An arginine projects from a helix of small ribosomal subunit protein bS20, from Cyanobacteriota, and meets all three VH loops of an antibody Fv. Around it lies a mostly helical surface where lysines and other arginines border nonpolar side chains.

Target sequence: MANNNSAKKRIQIAERNRIQNRTYKSAMRTLMKRCFEACGAYSEKPSEDAKKDIQNSMNDAFSKIDKAVKTGVLHRNTGANQKSRLTSVVKKTIEPVVK

Starting Fv: VH: QVELVQSGAEVKKPGESLKISCKGSGYFFIAYYIGWVRQAPGKGLEWMGIIDPANSDTRYSPSFQGQVTISADKSISTAYLQWSSLKASDTAMYYCARRNWFSDDEDSGYWGQGTLVTVSS VL: DIALTQPASVSGSPGQSITISCTGTSSDVGALDDVSWYQQHPGKAPKLMIYEATERPSGVSNRFSGSKSGNTASLTISGLQAEDEADYYCSSDDYKKNTTVFGGGTKLTVL

This is the structural model for those sequences.
């Protein structure tokens, strides 16, 4: 049988990591959905106010990603991938109409 | 109301090509992924792959890499599953499902009605 | 690779509670934190019953609850009703392969 103190420490660390990851995912889901909703609203009725909503929600999501990377909750490469996806949706949303 | 509507049932012969569709409505289509799931008759659910319709980035389950093509046309809010040469073993029900980049959340509850594909000689 | 193992079948009588297990191989942090449960009646698309191991979508009866312990996620259905007779699937993501895995499914029979 494994050492009970060592096993308890590993369980405790794993639980803390699980809680931190779930907390990040929940907050990030909310921020991403706000941004996507702002993108949808802009797509239906373009306006400067709608564009500001996109920019604000995007900044909030980027800030959360940056904090997660700085604190080690999220790997730098994963953070870059999340930013890239958000940027891609935003750019496709506000892309000028061709012709 | 978020809705995914799939194309109708298909009866095909081995060697024929096929492209089935999944049209999303009631949400901003390019903000979410579309995944494809196979269910052979009397069998369980199998994940096939996923597409990001904003940029057409596509990822396949290893079992389906090279076996099917997943694509999307964001101008009509539609994703596709395509075979160049059907086999009898492709006989199954095919579902599309909306996903976000966090695949496990409430958004995993939006599925198409299914497209039955029957491939027989 | 993440593999999710479910019992092939479970049964219970009306009014009873039953539990369906979903056991994964321990290869990545958070695999069971991402577990979803789906209910499928014959000829119908799967319906999401539980996400993030424990959360219920809007409109799903509180008779359905999810839990996890170690490598095992569980779906518990209390107050069994005839309409609960269906196939049940767990699913989780394999982040290393960027893919989703389904369990083999469990057929629930209400006696």
């Amino acid at each position: 049988m494994a050492n009970n103190n060592s096993a308890k420490k590993r369980i405790q660390i794993a639980e803390r990591n699980r809680i931190q990851n779930r907390t990040y995912k929940s907050a990030m889901r909310t921020l991403m959905k706000r941004c996507f909703e702002a993108c949808g609203a802009y797509s239906e009725k373009p306006s400067e106010d709608a564009k500001k909503d996109i920019q604000n929600s995007m900044n909030d999501a980027f800030s959360k990603i940056d904090k997660a990377v700085k604190t080690g909750v999220l790997h730098r490469n994963t953070g870059a991938n999340q930013k890239s996806r958000l940027t891609s949706v935003v750019k496709k949303t506000i892309e000028p109409v061709v012709k | 109301q978020v809705e995914l509507v799939q194309s109708g049932a298909e009866v095909k012969k081995p060697g024929e090509s096929l492209k089935i569709s999944c049209k999303g409505s009631g949400y901003f289509f390019i903000a979410y992924y579309i995944g494809w799931v196979r269910q052979a008759p009397g069998k369980g659910l199998e994940w096939m792959g996923i597409i990001d319709p904003a940029n057409s980035d596509t990822r396949y389950s290893p079992s389906f890499q090279g076996q099917v093509t997943i694509s999307a046309d964001k101008s009509i809010s539609t994703a596709y599953l395509q075979w160049s040469s059907l086999k009898a073993s492709d006989t199954a029900m095919y579902y599309c499902a909306r996903r976000n980049w966090f695949s496990d959340d409430e958004d995993s509850g939006y599925w198409g009605q299914g497209t039955l594909v029957t491939v027989s000689s | 690779d993440i593999a999710l193992t479910q019992p092939a079948s479970v049964s219970g009588s009306p009014g009873q509670s039953i539990t369906i297990s979903c056991t994964g191989t321990s290869s990545d942090v958070g695999a069971l934190d991402d577990v979803s449960w789906y209910q499928q009646h014959p000829g119908k698309a799967p319906k999401l019953m539980i996400y993030e191991a424990t959360e219920r979508p809007s409109g799903v009866s509180n008779r359905f609850s999810g839990s996890k312990s170690g490598n095992t996620a569980s779906l518990t259905i209390s107050g069994l009703q005839a309409e609960d007779e269906a196939d049940y699937y767990c699913s989780s993501d394999d982040y290393k392969k960027n893919t989703t895995v389904f369990g083999g499914g469990t057929k629930l029979t209400v006696l």

Every structure and binding effect described here is a computed prediction, and none has been measured. Numbering runs sequentially along each chain. Fv residues carry VH or VL, and residues without a chain label belong to the target. Each mutant is built on and compared with the template, the best design so far.

The arginine is Arg85. In the starting model it forms a salt bridge with VH Asp52, hydrogen-bonds to VH Tyr33 and the backbone of VH Ala31, and lies against VH Trp101. Elsewhere, acidic side chains of VH and VL pair with Arg18, Lys25, Arg29 and Lys33.

VH Ile30Val, in CDR-H1, scores below the template. The isoleucine rests against Lys92, whereas the mutant has no reliably modelled position on the target. Valine is one carbon smaller and may cover the lysine's hydrocarbon stem less well.

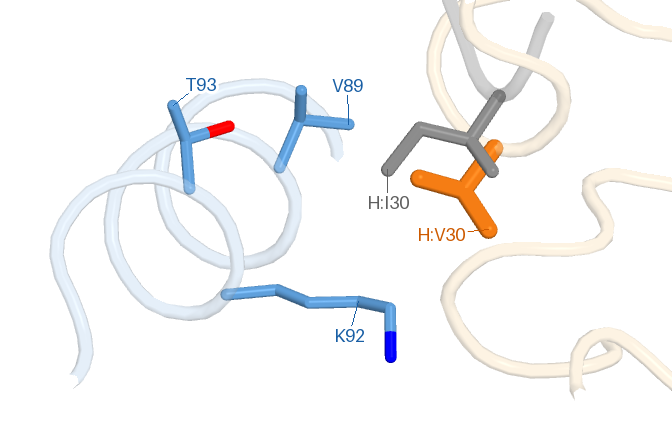
VH Ile30Val near Val89, Lys92 and Thr93, with the old side chain in gray, the new one in orange and target residues in blue. These views use one predicted model apiece and draw its polar contacts as dashes; the discussion ignores those that don't recur across predictions.

VH Asn100Arg, in CDR-H3, is predicted to destabilize the complex. The asparagine only grazes Arg29 and Lys33, and with arginine the docking becomes uncertain. Repulsion from those two positive neighbors is a plausible cause.

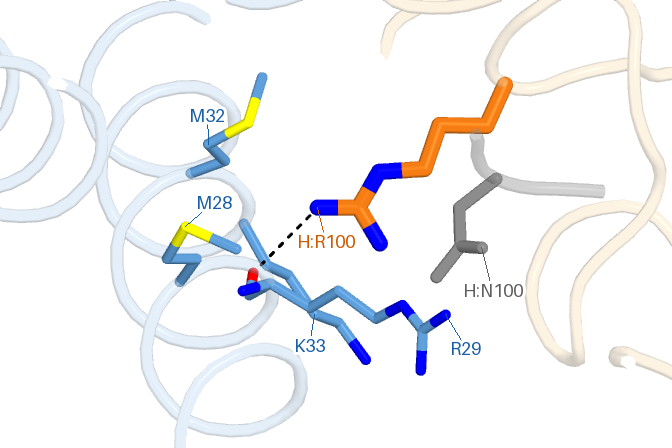
VH Asn100Arg with Met28, Arg29, Met32 and Lys33 of the target.

VH Tyr32Val, in CDR-H1, is predicted to diminish binding. The tyrosine makes only glancing contact with Lys33 and Arg85, yet the valine mutant yields no dependable complex. Such light contacts do not explain the loss.

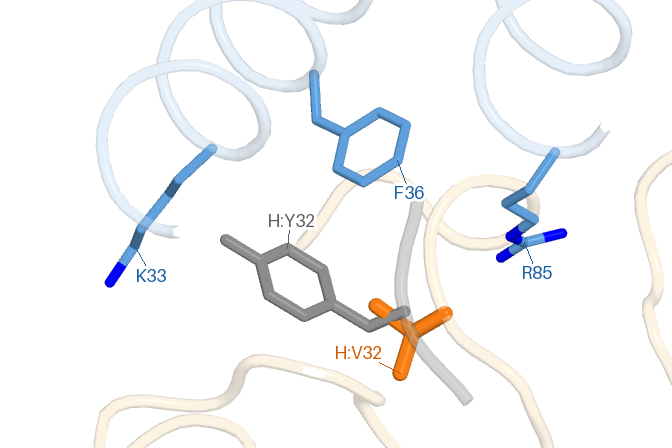
VH Tyr32Val beside target residues Lys33, Phe36 and Arg85.

VH Trp101Phe, in CDR-H3, scores about level with the template. Tryptophan lies against Met28, Met32, Gln82 and Arg85. Phenylalanine meets Met32, Phe36 and Arg85 and adds a backbone hydrogen bond to that arginine, while VH Asp52 loses its salt bridge to it. The gains and losses appear to cancel, and the tryptophan stays.

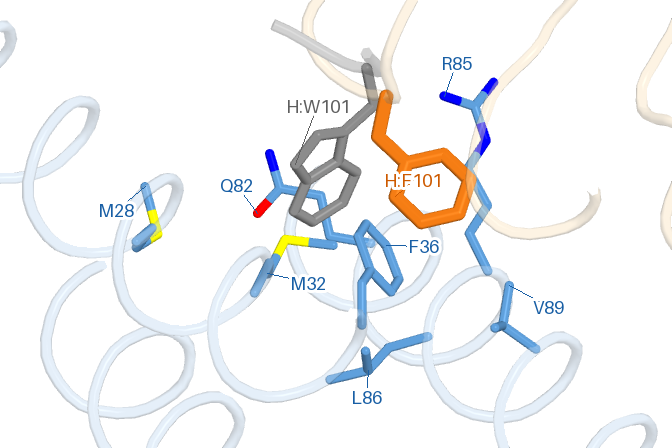
VH Trp101Phe among target residues including Met28, Met32, Phe36, Gln82 and Arg85.

The VH Ile30Tyr mutant is predicted to bind more weakly. The isoleucine's contact with Lys92 gives way to a model too uncertain to interpret. Since both a smaller and a larger side chain fare worse, the position may depend on the shape of isoleucine.

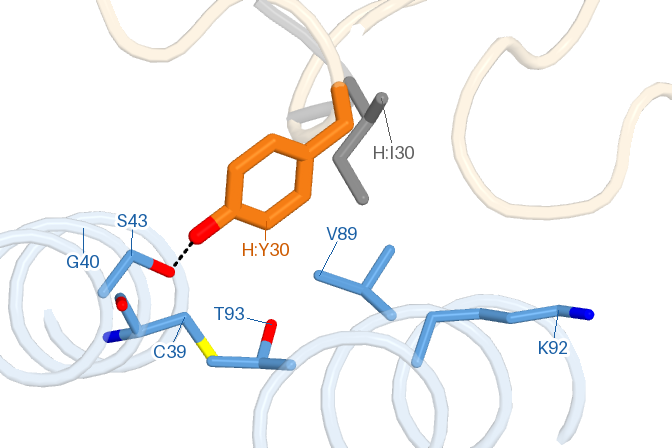
VH Ile30Tyr with nearby target residues, including Cys39, Val89, Lys92 and Thr93.

VH Tyr32Arg scores below the template. It puts a positive charge where tyrosine brushes Lys33 and Arg85, and no clear binding arrangement emerges. Repulsion may contribute, but neutral valine also scores lower, so loss of the ring could matter as much.

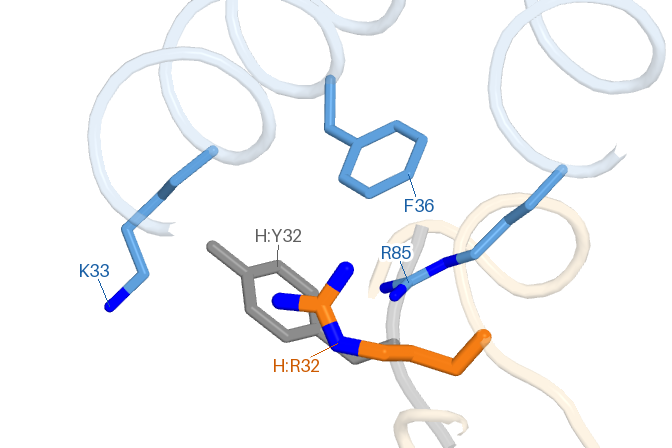
VH Tyr32Arg shown with the target's Lys33, Phe36 and Arg85.

VH Ala31Trp, in CDR-H1, is predicted to destabilize the complex. Alanine sits against Phe36 while its backbone hydrogen-bonds to Arg85, and the tryptophan mutant cannot be placed with confidence. With the backbone so near the target, there is probably too little room for an indole.

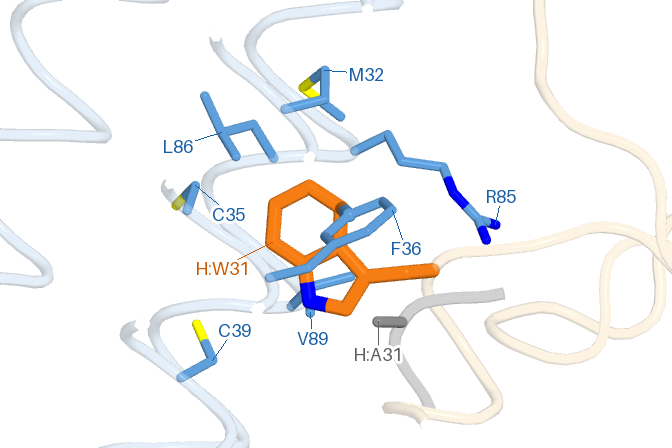
VH Ala31Trp amid target residues including Met32, Phe36, Arg85 and Val89.

With VH Tyr32Gln, the Fv is predicted to bind more weakly. Glutamine can form hydrogen bonds, but no trustworthy interface replaces the one in which tyrosine skims Lys33 and Arg85. Polarity alone seems to be no substitute for the ring.

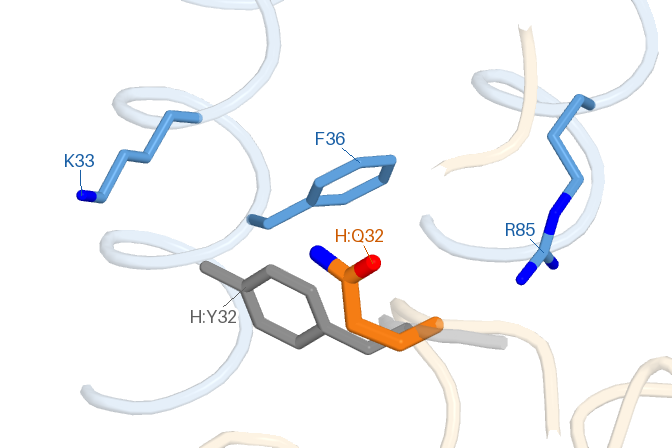
VH Tyr32Gln next to Lys33, Phe36 and Arg85 of the target.

VH Tyr32Leu also scores below the template. The docking is again unresolved, so a sizable hydrophobic side chain is not enough either. Given how lightly tyrosine touches Lys33 and Arg85, the results for valine, arginine, glutamine and leucine suggest that its ring supports the shape of the binding loops.

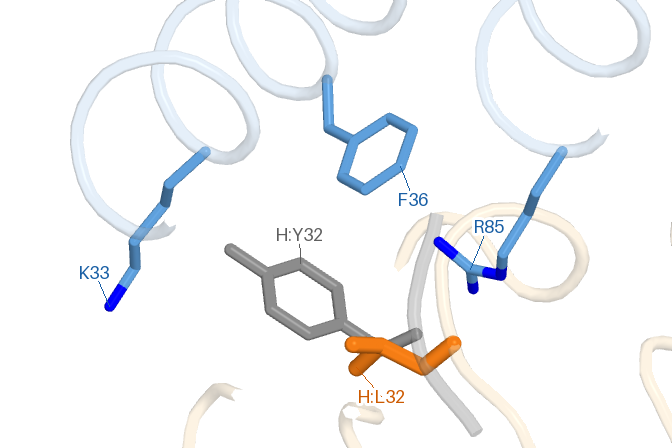
VH Tyr32Leu and the neighboring target residues Lys33, Phe36 and Arg85.

VH Phe28Gln, in CDR-H1, is predicted to diminish binding. Phenylalanine covers Cys39, Gly40, Ser43 and Thr93, while the glutamine mutant finds no well-defined fit. These small target residues probably offer a shallow surface that suits a flat ring better than a flexible polar chain.

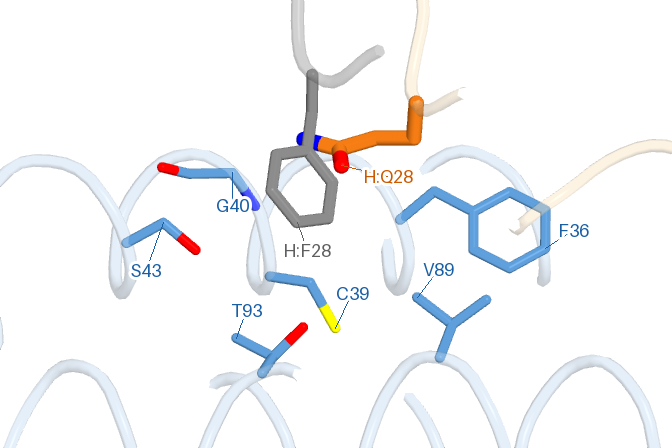
VH Phe28Gln at the target patch that includes Cys39, Gly40, Ser43 and Thr93.

VH Phe28Tyr scores far above the template. The ring keeps its contacts with Cys39, Gly40, Ser43 and Thr93, reaches Val89, and gains a hydrogen bond to Thr93. The added hydroxyl likely anchors a ring that already fits, outweighing the loss of the hydrogen bond between VH Tyr33 and Arg85. This mutant becomes the template.

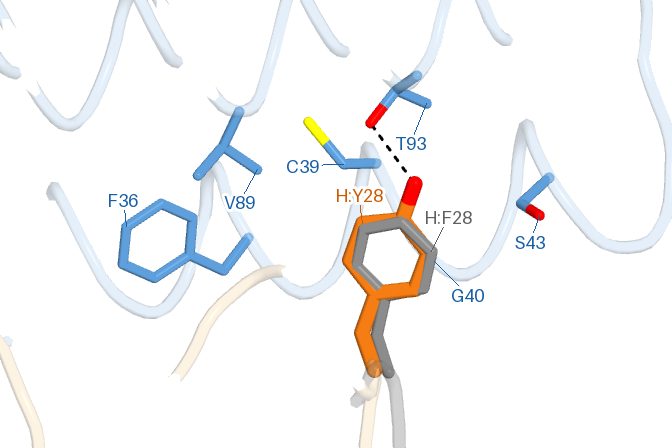
VH Phe28Tyr with target residues including Cys39, Gly40, Ser43, Val89 and Thr93.

VH Ala54Asp, in CDR-H2, is predicted to destabilize the complex. Alanine simply touches Lys92. Aspartate keeps that contact, adds a salt bridge and a backbone hydrogen bond to the lysine, and hydrogen-bonds to Ser88, while VL Thr54 gains a hydrogen bond to Arg22. These gains do not account for the outcome. One possibility is that stripping water from the carboxylate costs more than the new bonds return. The replacement is dropped.

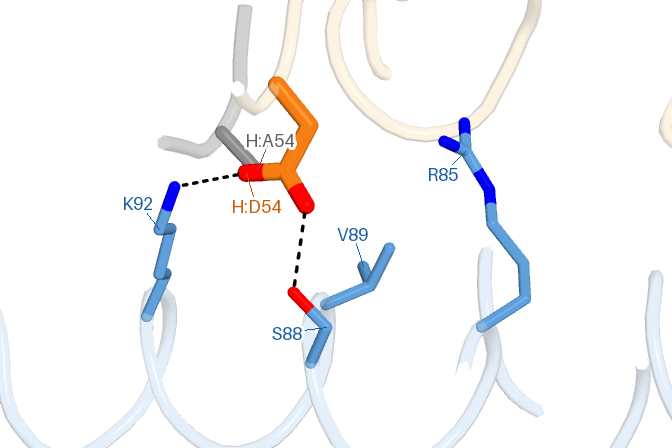
VH Ala54Asp facing Arg85, Ser88, Val89 and Lys92 of the target.

VH Asp104Asn, in CDR-H3, leaves predicted binding essentially unchanged. Aspartate only just reaches Arg29, and asparagine has no consistent target partner, so this charge seems to contribute little. Elsewhere, VH Asp52 settles against Arg85 and VH Asn55 gains a hydrogen bond to Ser88, without net benefit. The template stands.

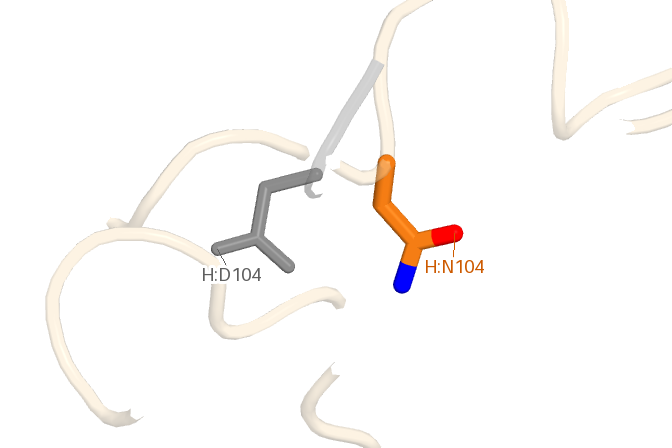
VH Asp104Asn, with no target residue near enough to be drawn.

VH Ala54Leu is predicted to boost binding. Where alanine reaches only Lys92, leucine spans Ser88, Val89 and Lys92, and VH Trp101 also picks up a contact with Lys33. Set beside the aspartate result, this suggests that nonpolar coverage suits this stretch of helix better than charge pairing does. The replacement joins VH Tyr28 in the template.

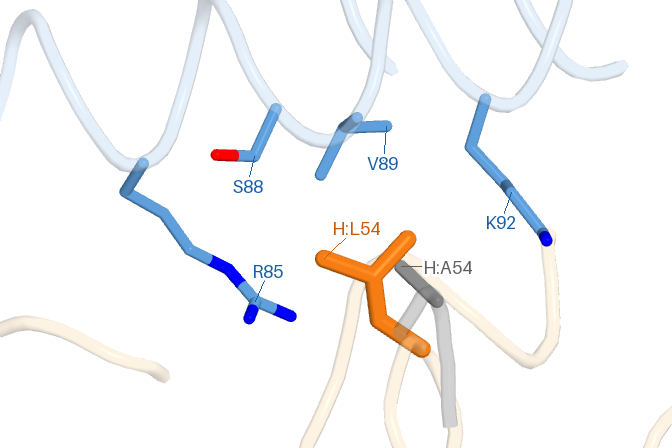
VH Ala54Leu alongside the target's Arg85, Ser88, Val89 and Lys92.

VH Trp101Pro scores about the same as the new template. Here tryptophan contacts Met32, Lys33, Phe36 and Arg85 and hydrogen-bonds to Gln82, whereas proline hardly reaches Arg85. Its neighbor VH Phe102 trades Met28 and Arg29 for Met32 and Arg85, and VH Leu54 gains contact with Arg85 as VH Tyr33 loses it. This rearrangement may compensate for the missing indole. The proline is not carried forward.

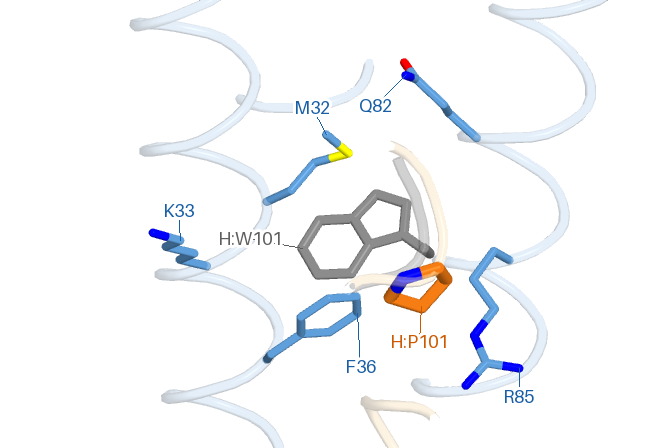
VH Trp101Pro with target residues Met32, Lys33, Phe36, Gln82 and Arg85.

The VH Tyr28Arg mutant is predicted to bind much more weakly. It gives up the tyrosine that covers Cys39, Gly40, Ser43 and Val89 and hydrogen-bonds to Thr93, and its placement on the target is uncertain. As with glutamine, a flexible side chain with hydrogen-bonding groups seems unable to stand in for the aromatic face. The tyrosine is retained.

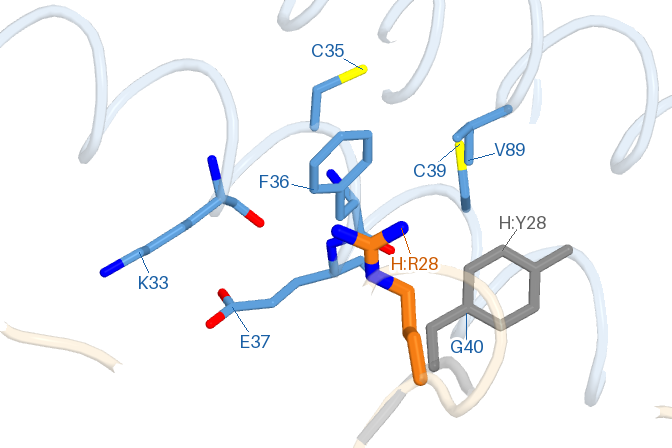
VH Tyr28Arg, overlaid on the template's pose, near target residues including Phe36, Cys39, Gly40 and Val89.

VH Trp101Met scores on a par with the template. Methionine lies along Asn81, Gln82 and Arg85, without tryptophan's hydrogen bond or its contacts with Met32, Lys33 and Phe36. VH Phe102 shifts from Met28 to Met32, again suggesting that the loop can redistribute its contacts. The template is unchanged.

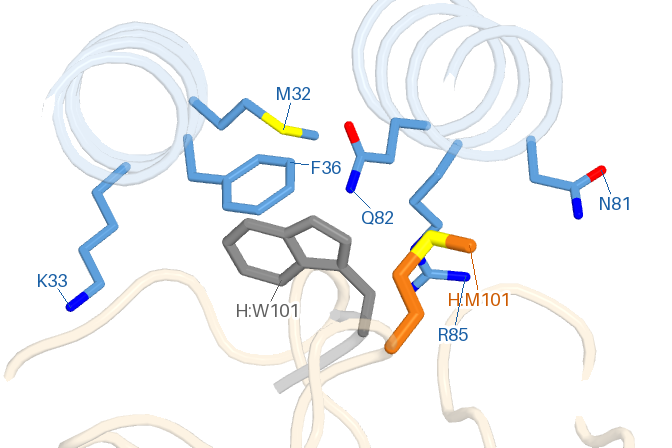
VH Trp101Met among target residues including Met32, Asn81, Gln82 and Arg85.

The best design overall carries VH Phe28Tyr and VH Ala54Leu. It scores far above the starting Fv, and its interface is modelled with confidence.

Final Fv: VH: QVELVQSGAEVKKPGESLKISCKGSGYYFIAYYIGWVRQAPGKGLEWMGIIDPLNSDTRYSPSFQGQVTISADKSISTAYLQWSSLKASDTAMYYCARRNWFSDDEDSGYWGQGTLVTVSS VL: DIALTQPASVSGSPGQSITISCTGTSSDVGALDDVSWYQQHPGKAPKLMIYEATERPSGVSNRFSGSKSGNTASLTISGLQAEDEADYYCSSDDYKKNTTVFGGGTKLTVL

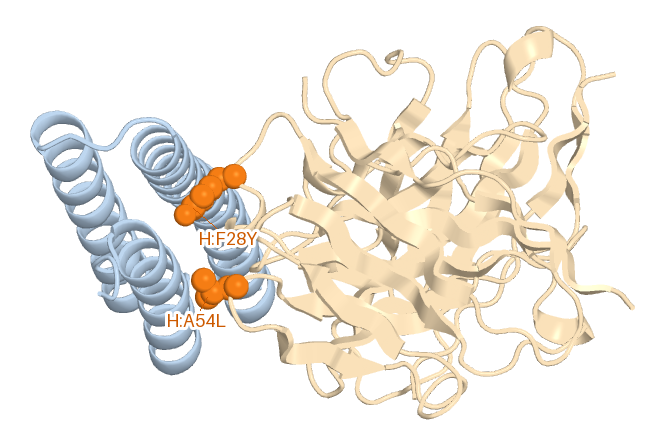
The whole final complex, with the target in pale blue, the Fv in pale orange and the side chains of VH Tyr28 and VH Leu54 as orange spheres.

Against this target, the predictions favor an aromatic ring at VH 28, preferably tyrosine, to cover the patch around Gly40 and hydrogen-bond to Thr93. They favor a nonpolar side chain such as leucine at VH 54, across Ser88, Val89 and Lys92. CDR-H1 does best with isoleucine at VH 30 against Lys92, a small alanine at VH 31 against Phe36, and tyrosine at VH 32 despite its slight contact. VH 101 is permissive, with tryptophan, phenylalanine, proline and methionine scoring alike, and VH 104 accepts aspartate or asparagine.

The final model also pairs VH Asp52 with Arg85, VH Asp105 with Arg29 and Lys33, VH Asp107 with Lys33, VL Glu52 with Arg29, and VL Glu55 with Arg22, although no mutant tests these acidic positions directly. The predictions argue against flexible polar side chains at VH 28, valine or tyrosine at VH 30, bulk at VH 31, loss of the ring at VH 32 and arginine at VH 100. They also disfavor aspartate at VH 54, even with a target lysine close enough for a salt bridge.